Tuning a nanobody against a KTSC domain protein

The target is a KTSC domain-containing protein from an unclassified Novosphingobium.

Target sequence: MLILGSSAIHAVKYDARSLVLTIWFQHGARGYDYFGVPQWVYDGLINAPSKGTYFNAFIKNQYRVAG

Starting nanobody, numbered sequentially rather than by an antibody scheme: QVQLQESGGGLVQAGGSLRLSCAASGRTFSIKATGWFRQAPGKEREFVATIVALSGVTYYTDSVKGRFTISRDNAKNTVYLQMNSLKPDDTAVYYCAAPTRIPLEIDDIYGYDYWGQGTQVTVSS

Co-folded model of the target and the binder:
């Protein structure tokens, strides 16, 4: 679990073997699992200057989600 | 809906430098990554480098690490490949490319659907 300090995203966890990205949004109680997220997409999220903007462009509505 | 155009190729002596440009037009806000590939005579097209939009994360094939630098000018919708310490083995047609979908592997040529026409780079000894 990695704490991001973003105004939109509190924390993430990534499992590179299963390609599951879990996101805890700021002020949200539960994590959302995004399935089939490539490593380079995750790398982009943690390195983006605006994690919210990156999430909207690369992850939101791009992967199956459960949560 | 995206058009890519390379420029900046030419003839250079070994040890020299060139900067390639890949100008994008059309629906450029949808471009998630821009990559450079190259094809030497008689060889298959191979991955060189890619830069990821918004994050600026970069990836390079091993043979160019430390010599080539990929960068992006967001204001101009242009991606650059700065090629230093050029070797004769770098001689190839260089193509810029962009995916239509987010590819599983960033260096997979089959993940890229928009292609420029290519620009020739020739490195003489």
């Amino acid at each position: 679990m990695l704490i991001l300090g973003s105004s939109a995203i509190h924390a993430v966890k990534y499992d590179a073997r299963s390609l599951v990205l879990t996101i805890w949004f700021q002020h949200g109680a539960r994590g959302y699992d995004y399935f089939g997220v490539p490593q380079w997409v995750y790398d982009g999220l943690i390195n983006a200057p605006s994690k919210g903007t990156y999430f909207n462009a690369f992850i939101k509505n791009q992967y199956r989600v459960a949560g | 809906q995206v058009q890519l155009q390379e420029s900046g190729g030419g003839l250079v002596q070994a040890g020299g430098s060139l900067r390639l440009s890949c100008a994008a037009s059309g629906r450029t806000f949808s471009i998630k990554a821009t990559g450079w590939f190259r094809q030497a005579p008689g060889k298959e097209r191979e991955f060189v480098a890619t830069i990821v939009a918004l994050s600026g994360v970069t990836y390079y094939t091993d043979s160019v690490k430390g010599r080539f630098t990929i960068s992006r000018d967001n204001a101009k919708n242009t991606v650059y490949l700065q090629m230093n310490s050029l070797k004769p083995d770098d001689t190839a047609v260089y193509y810029c490319a962009a995916p239509t979908r987010i590819p599983l592997e960033i260096d997979d040529i089959y993940g890229y659907d928009y292609w420029g026409q290519g620009t020739q780079v020739t490195v003489s000894s």

All structures and outcomes here come from computational prediction of the interface, and none has been measured in an experiment.

The first candidate carries V52L, in the nanobody's CDR2, and its predicted binding is much weaker than that of the starting design. V52 rests against target W40 and F58, whereas the leucine version cannot be placed on the target with confidence. Leucine is just one carbon larger and branches farther from the backbone, so the space beside these aromatic rings may be sensitive to shape. The starting design remains the baseline, the best design so far and the one on which the next change is made.

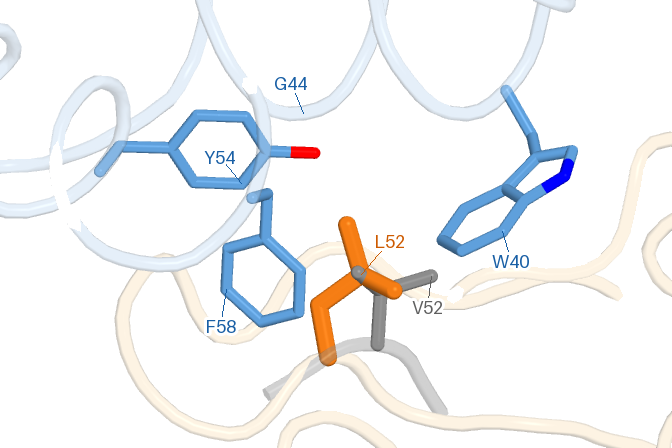
V52L with target W40, G44, Y54 and F58, showing the old side chain in gray, the new one in orange and the target residues in blue. These views use one predicted model apiece and draw its polar contacts as dashes; only those that persist from model to model count as bonds in the text.

E105K, in CDR3, is predicted to strengthen binding. Glutamate and lysine both only graze target W40, but the backbone of the neighboring binder residue L104 gains a hydrogen bond to that tryptophan. The charge reversal may therefore act indirectly, by altering how the loop settles. E105K enters the baseline.

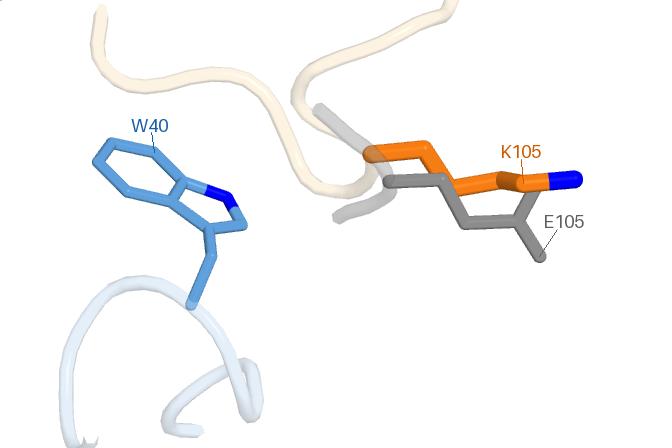
E105K beside target W40.

With L104V in CDR3, predicted affinity is about the same. The shorter valine loses leucine's contact with P38 in a target loop but retains the backbone hydrogen bond to target W40. This suggests that the side-chain contact contributes little. The baseline keeps L104.

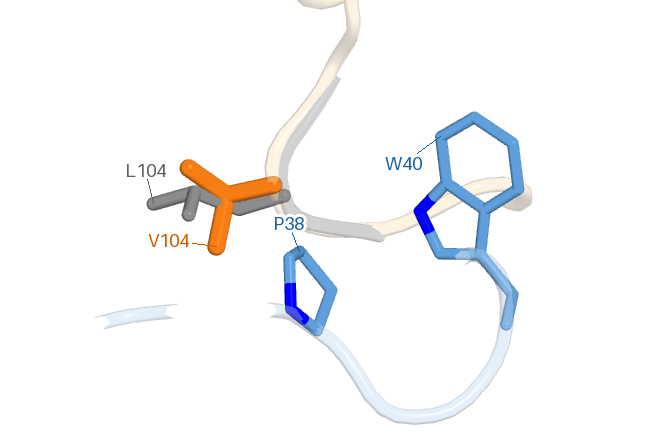
L104V with target P38 and W40.

Pairing L54Y in CDR2 with L104I in CDR3 lowers predicted affinity. Binder L54 lies across T53, Y54 and F58 of a target helix. Tyrosine keeps target F58 and reaches A57, but gives up T53 and Y54. Isoleucine at 104 loses target P38 and holds the backbone hydrogen bond, just as the tolerated valine does. The tyrosine is thus the likelier cause, although it is not tested alone. Neither change is kept.

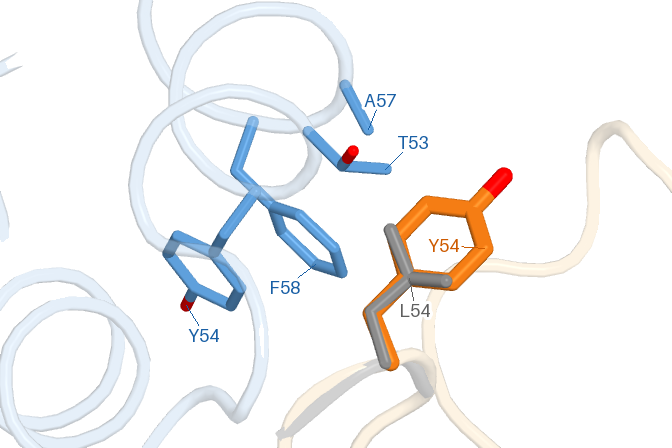
The binder change L54Y with target T53, Y54, A57 and F58.

The next candidate combines V52L with P103A in CDR3, and the predicted effect is strongly negative. In the baseline, V52 touches target W40 and F58, while P103 leans against W40 and hydrogen bonds to it through the backbone. No reliable arrangement emerges for the altered complex. Removing proline could loosen the loop, but V52L alone is already very damaging in the starting design, so the cost of P103A is unknown. The baseline stands.

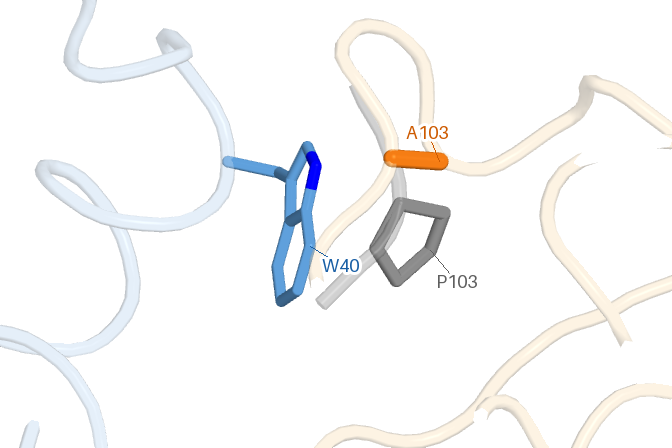
P103A next to target W40.

A53S in CDR2 and I102F in CDR3 together leave predicted binding essentially unchanged. Position 53 only brushes target Y54 and F58 with either side chain. Phenylalanine at 102 preserves isoleucine's contacts with target W40, F58 and Q62 and extends to Y63. Meanwhile, binder L54 loses target Y54, and binder L104 loses its hydrogen bond to W40. The gains and losses may cancel, and the pair is not carried forward.

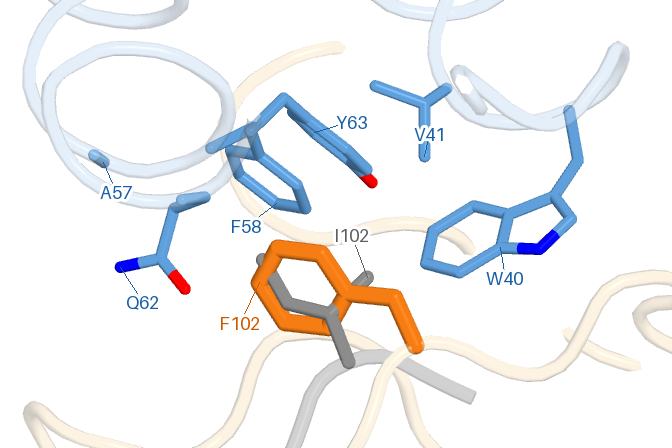
I102F among target W40, V41, A57, F58, Q62 and Y63.

Predicted affinity decreases with A53W. Despite its size, tryptophan makes only the same glancing contact with target Y54 and F58 as alanine. The contacts do not explain the decline, though a bulky ring might be hard to accommodate within CDR2. Alanine stays.

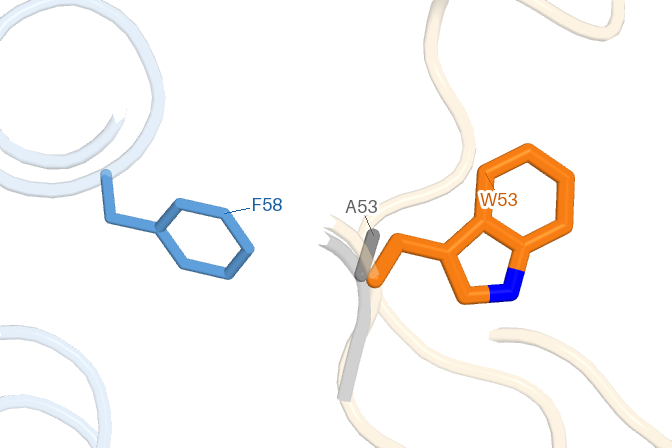
A53W near target F58.

L54A is predicted to weaken binding greatly. Leucine covers target T53, Y54 and F58, and once it is cut back to a methyl group the nanobody has no confidently modelled position on the target. A reasonable inference is that burying this largely aromatic patch under a nonpolar side chain helps anchor the complex. L54 is retained.

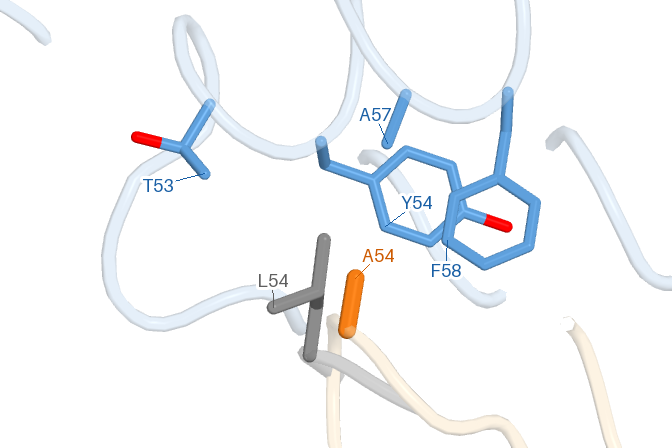
L54A facing target T53, Y54, A57 and F58.

When G56D in CDR2 is combined with L104R in CDR3, predicted binding is stronger. Neither glycine nor aspartate at 56 touches the target consistently. Arginine at 104 gives up the contact with target P38 and maintains the backbone hydrogen bond to W40. No new contact accounts for the gain. Replacing glycine may restrain CDR2, and arginine may suit a partly exposed site better than leucine, but the contributions cannot be separated. Both changes join E105K in the baseline.

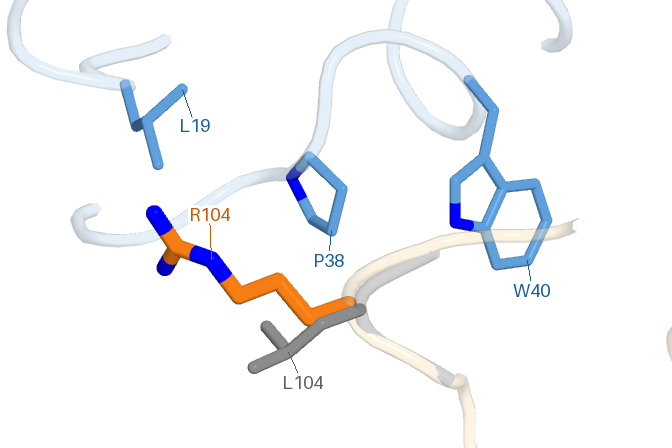
L104R with target L19, P38 and W40.

V52L is now made on this updated baseline, and predicted affinity is lower. This time the complex is defined well enough to inspect. Leucine keeps valine's contact with target W40 but loses F58. Binder S55 gains a hydrogen bond to the backbone of target G44, while binder K32 loses its bond to the backbone of target A57. The longer side chain seems to shift the fit beyond its own site, consistent with a space better shaped for valine. V52 stays.

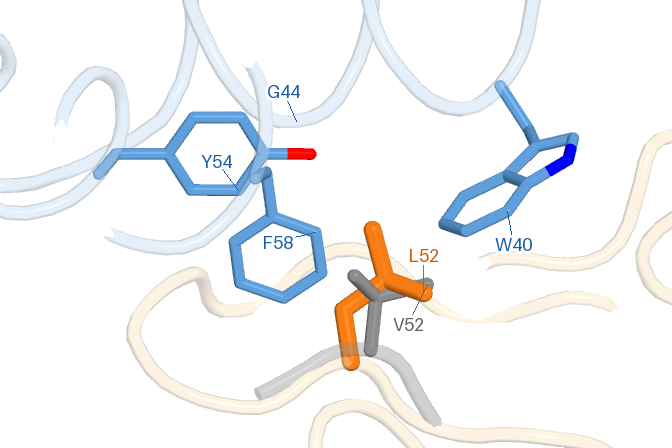
V52L alongside target W40, G44, Y54 and F58.

For P99M, in CDR3, the predicted effect is positive. Proline has no lasting contact with the target, whereas methionine reaches target W40. Its flexible, sulfur-containing side chain is well suited to lying against an aromatic ring, and it probably extends the enclosure that binder V52, Y59, I102, P103 and I106 form around this tryptophan. P99M is added to the baseline.

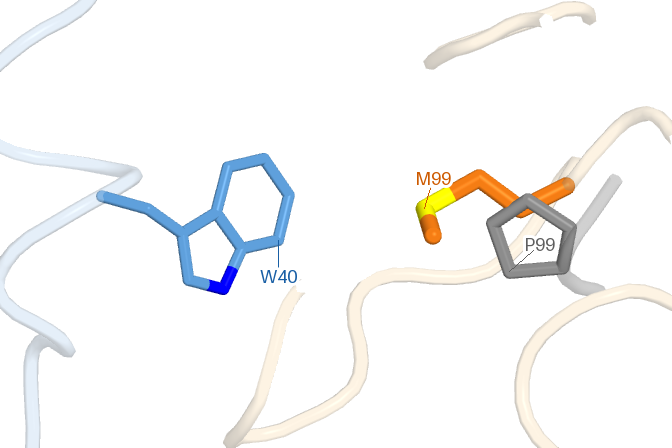
P99M beside target W40.

Predicted binding is weaker with K32V, in CDR1. Lysine does two jobs here, lying against target F58 and donating a hydrogen bond to the backbone of target A57. Valine preserves the nonpolar contact, but its side chain has no donor. The missing bond is the likely cost, and the baseline keeps K32.

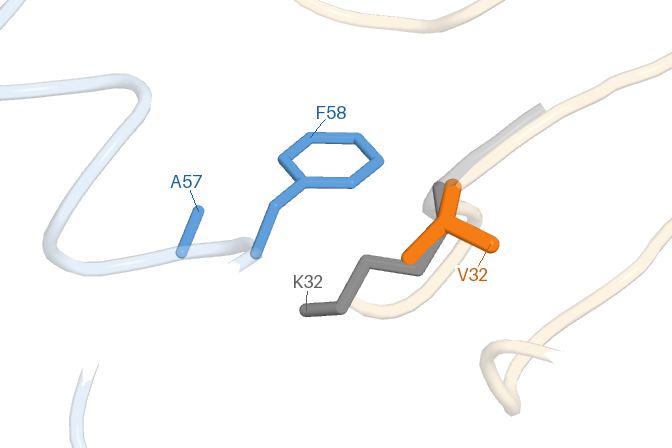
K32V with target A57 and F58.

S55L, in CDR2, sharply decreases predicted affinity. The small serine nestles against target G44, A48 and Y54, where glycine's lack of a side chain allows a close approach. Leucine instead meets target T53 and Y54, and the interface rearranges: binder V52 loses target W40, and binder L54 loses target T53 and Y54. Binder V57 gains contact with target A48 and binder Y59 bonds to the backbone of target W40, but these do not compensate. Leucine appears too large for serine's niche and is not adopted.

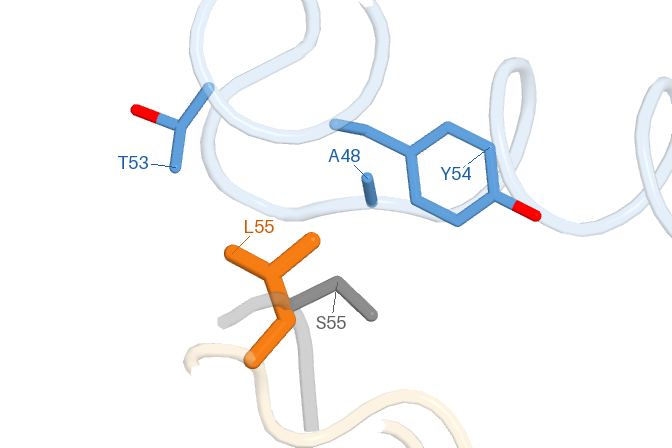
S55L with target A48, T53 and Y54, the old binder laid onto the new pose.

The candidate with A53L and L54W has much lower predicted affinity. Position 53 still only skims target Y54 and F58. Tryptophan at 54 holds target T53 and F58 and picks up A57, but loses target Y54. Tyrosine at this position also trades target Y54 for A57, suggesting that large rings sit differently on the helix than leucine does. However, A53W shows that bulk at 53 can be costly by itself, so either change may contribute. Both are dropped.

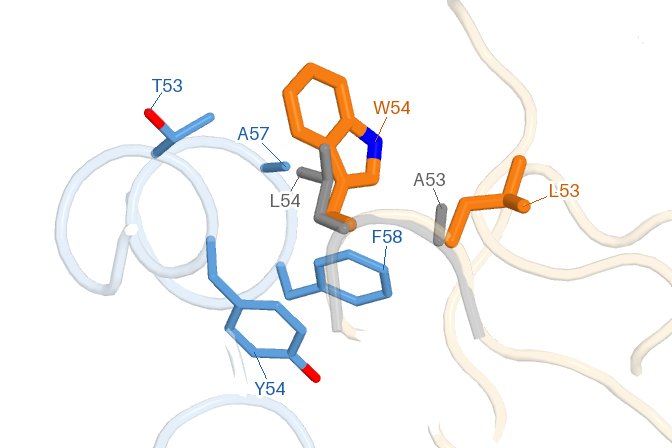
L54W and A53L with target T53, Y54, A57 and F58.

Together, K32R and P103L are predicted to weaken binding severely. The baseline uses K32 to engage target A57 and F58, and P103 to engage target W40, but the new complex is too uncertain for its contacts to be read. Arginine keeps the charge while altering the geometry of the donor, and leucine removes proline's backbone constraint. Either could be responsible, and the baseline is unchanged.

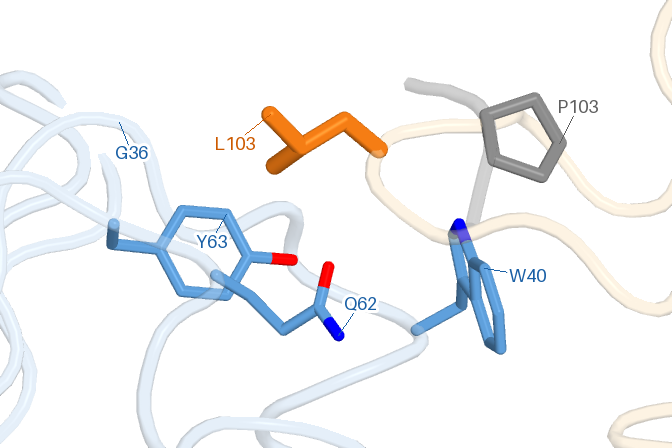
P103L with target G36, W40, Q62 and Y63, the variant laid onto the earlier design's pose.

S55K has a strongly negative predicted effect. In place of serine's close fit against target G44, A48 and Y54, there is no dependable binding mode. Burying a charge may add a penalty, but since the uncharged leucine also fares badly, size is the simpler explanation. Serine remains.

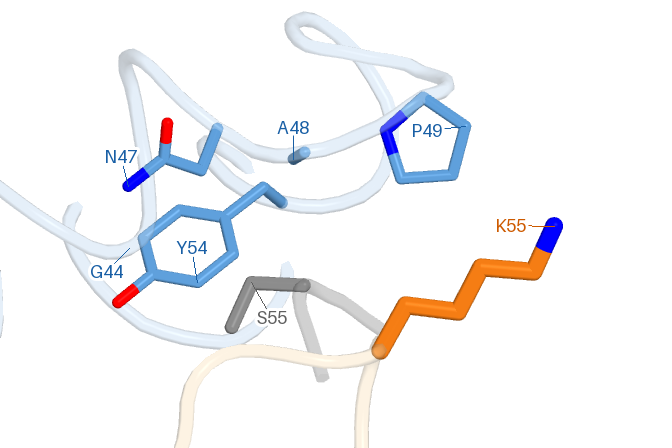
S55K among target G44, N47, A48, P49 and Y54.

With V52I and S55M, predicted binding is far weaker. Isoleucine at 52 keeps target F58 but loses W40. Methionine at 55 leaves target G44 and A48 and lies against P49, T53 and Y54, while binder L54 comes away from target T53, Y54 and F58. The resemblance to S55L suggests that a large residue at 55 displaces its neighbor, although the share due to V52I is unresolved. Neither change is adopted.

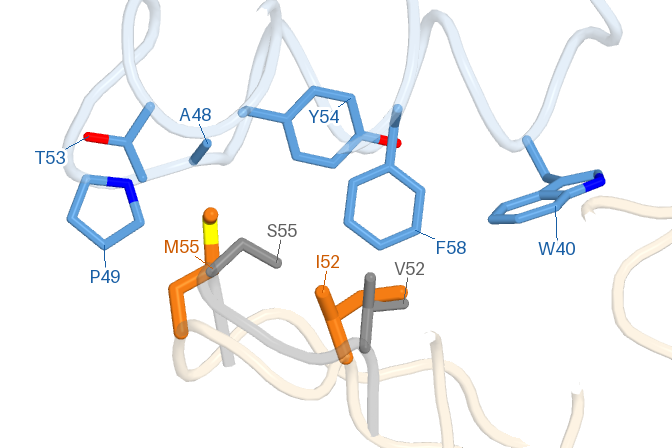
S55M and V52I with target W40, A48, P49, T53, Y54 and F58, the old binder laid onto the new pose.

K32W produces a large decrease in predicted affinity. Tryptophan touches target A57 and F58 but does not reproduce lysine's hydrogen bond to the A57 backbone. Binder R104 also loses its backbone bond to target W40. As with valine, nonpolar contact seems a poor substitute for lysine's polar tip, and the added bulk may disturb the wider fit. K32 is kept.

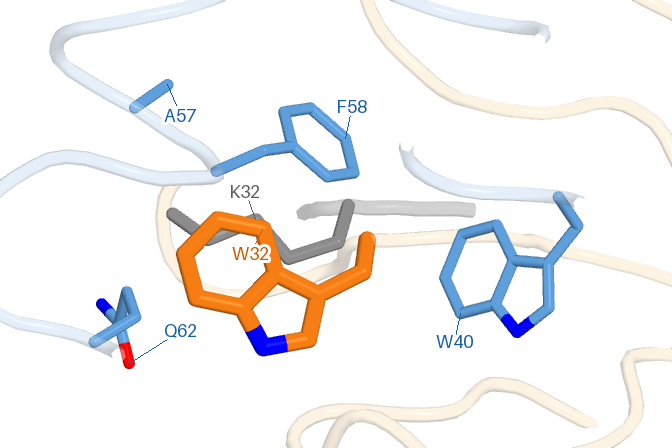
K32W with target W40, A57, F58 and Q62.

The best design overall carries G56D, P99M, L104R and E105K. Its predicted binding is much stronger than that of the starting nanobody, and its interface is modelled with confidence.

Final sequence: QVQLQESGGGLVQAGGSLRLSCAASGRTFSIKATGWFRQAPGKEREFVATIVALSDVTYYTDSVKGRFTISRDNAKNTVYLQMNSLKPDDTAVYYCAAMTRIPRKIDDIYGYDYWGQGTQVTVSS

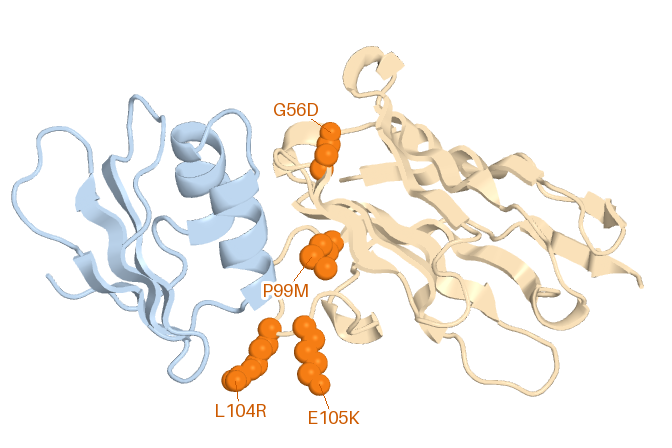
The whole final complex, with the target in pale blue, the binder in pale orange and the side chains that differ from the start as orange spheres.

Against this target, the predictions favor a binder that fits nonpolar side chains closely around the helical residues W40, Y54 and F58. Target W40 is surrounded by binder V52, Y59, M99, I102, P103 and I106, and hydrogen bonds to the binder backbone at 103 and 104. Methionine is preferred to proline at 99. Position 102, which also reaches target F58 and Q62, appears to accept isoleucine or phenylalanine. The side chain at 104 has more freedom, with arginine favored in combination with aspartate at 56, and lysine is preferred to glutamate at 105.

In CDR2, the predictions favor compact valine at 52 to bridge target W40 and F58, a small residue at 53, leucine at 54 to cover target T53, Y54 and F58, and a residue as small as serine at 55. Binder V57 against target N47 and the hydrogen bond from binder Y59 to target D43 complete this surface, though neither position is varied. In CDR1, lysine at 32 supplies both contact with target F58 and a bond to the backbone of target A57. The changes to avoid are enlarging 52, 53 or 55, trimming 54, removing the lysine donor at 32 and, less certainly, placing an aromatic ring at 54. Added nonpolar surface is favored where it leaves the existing fit intact.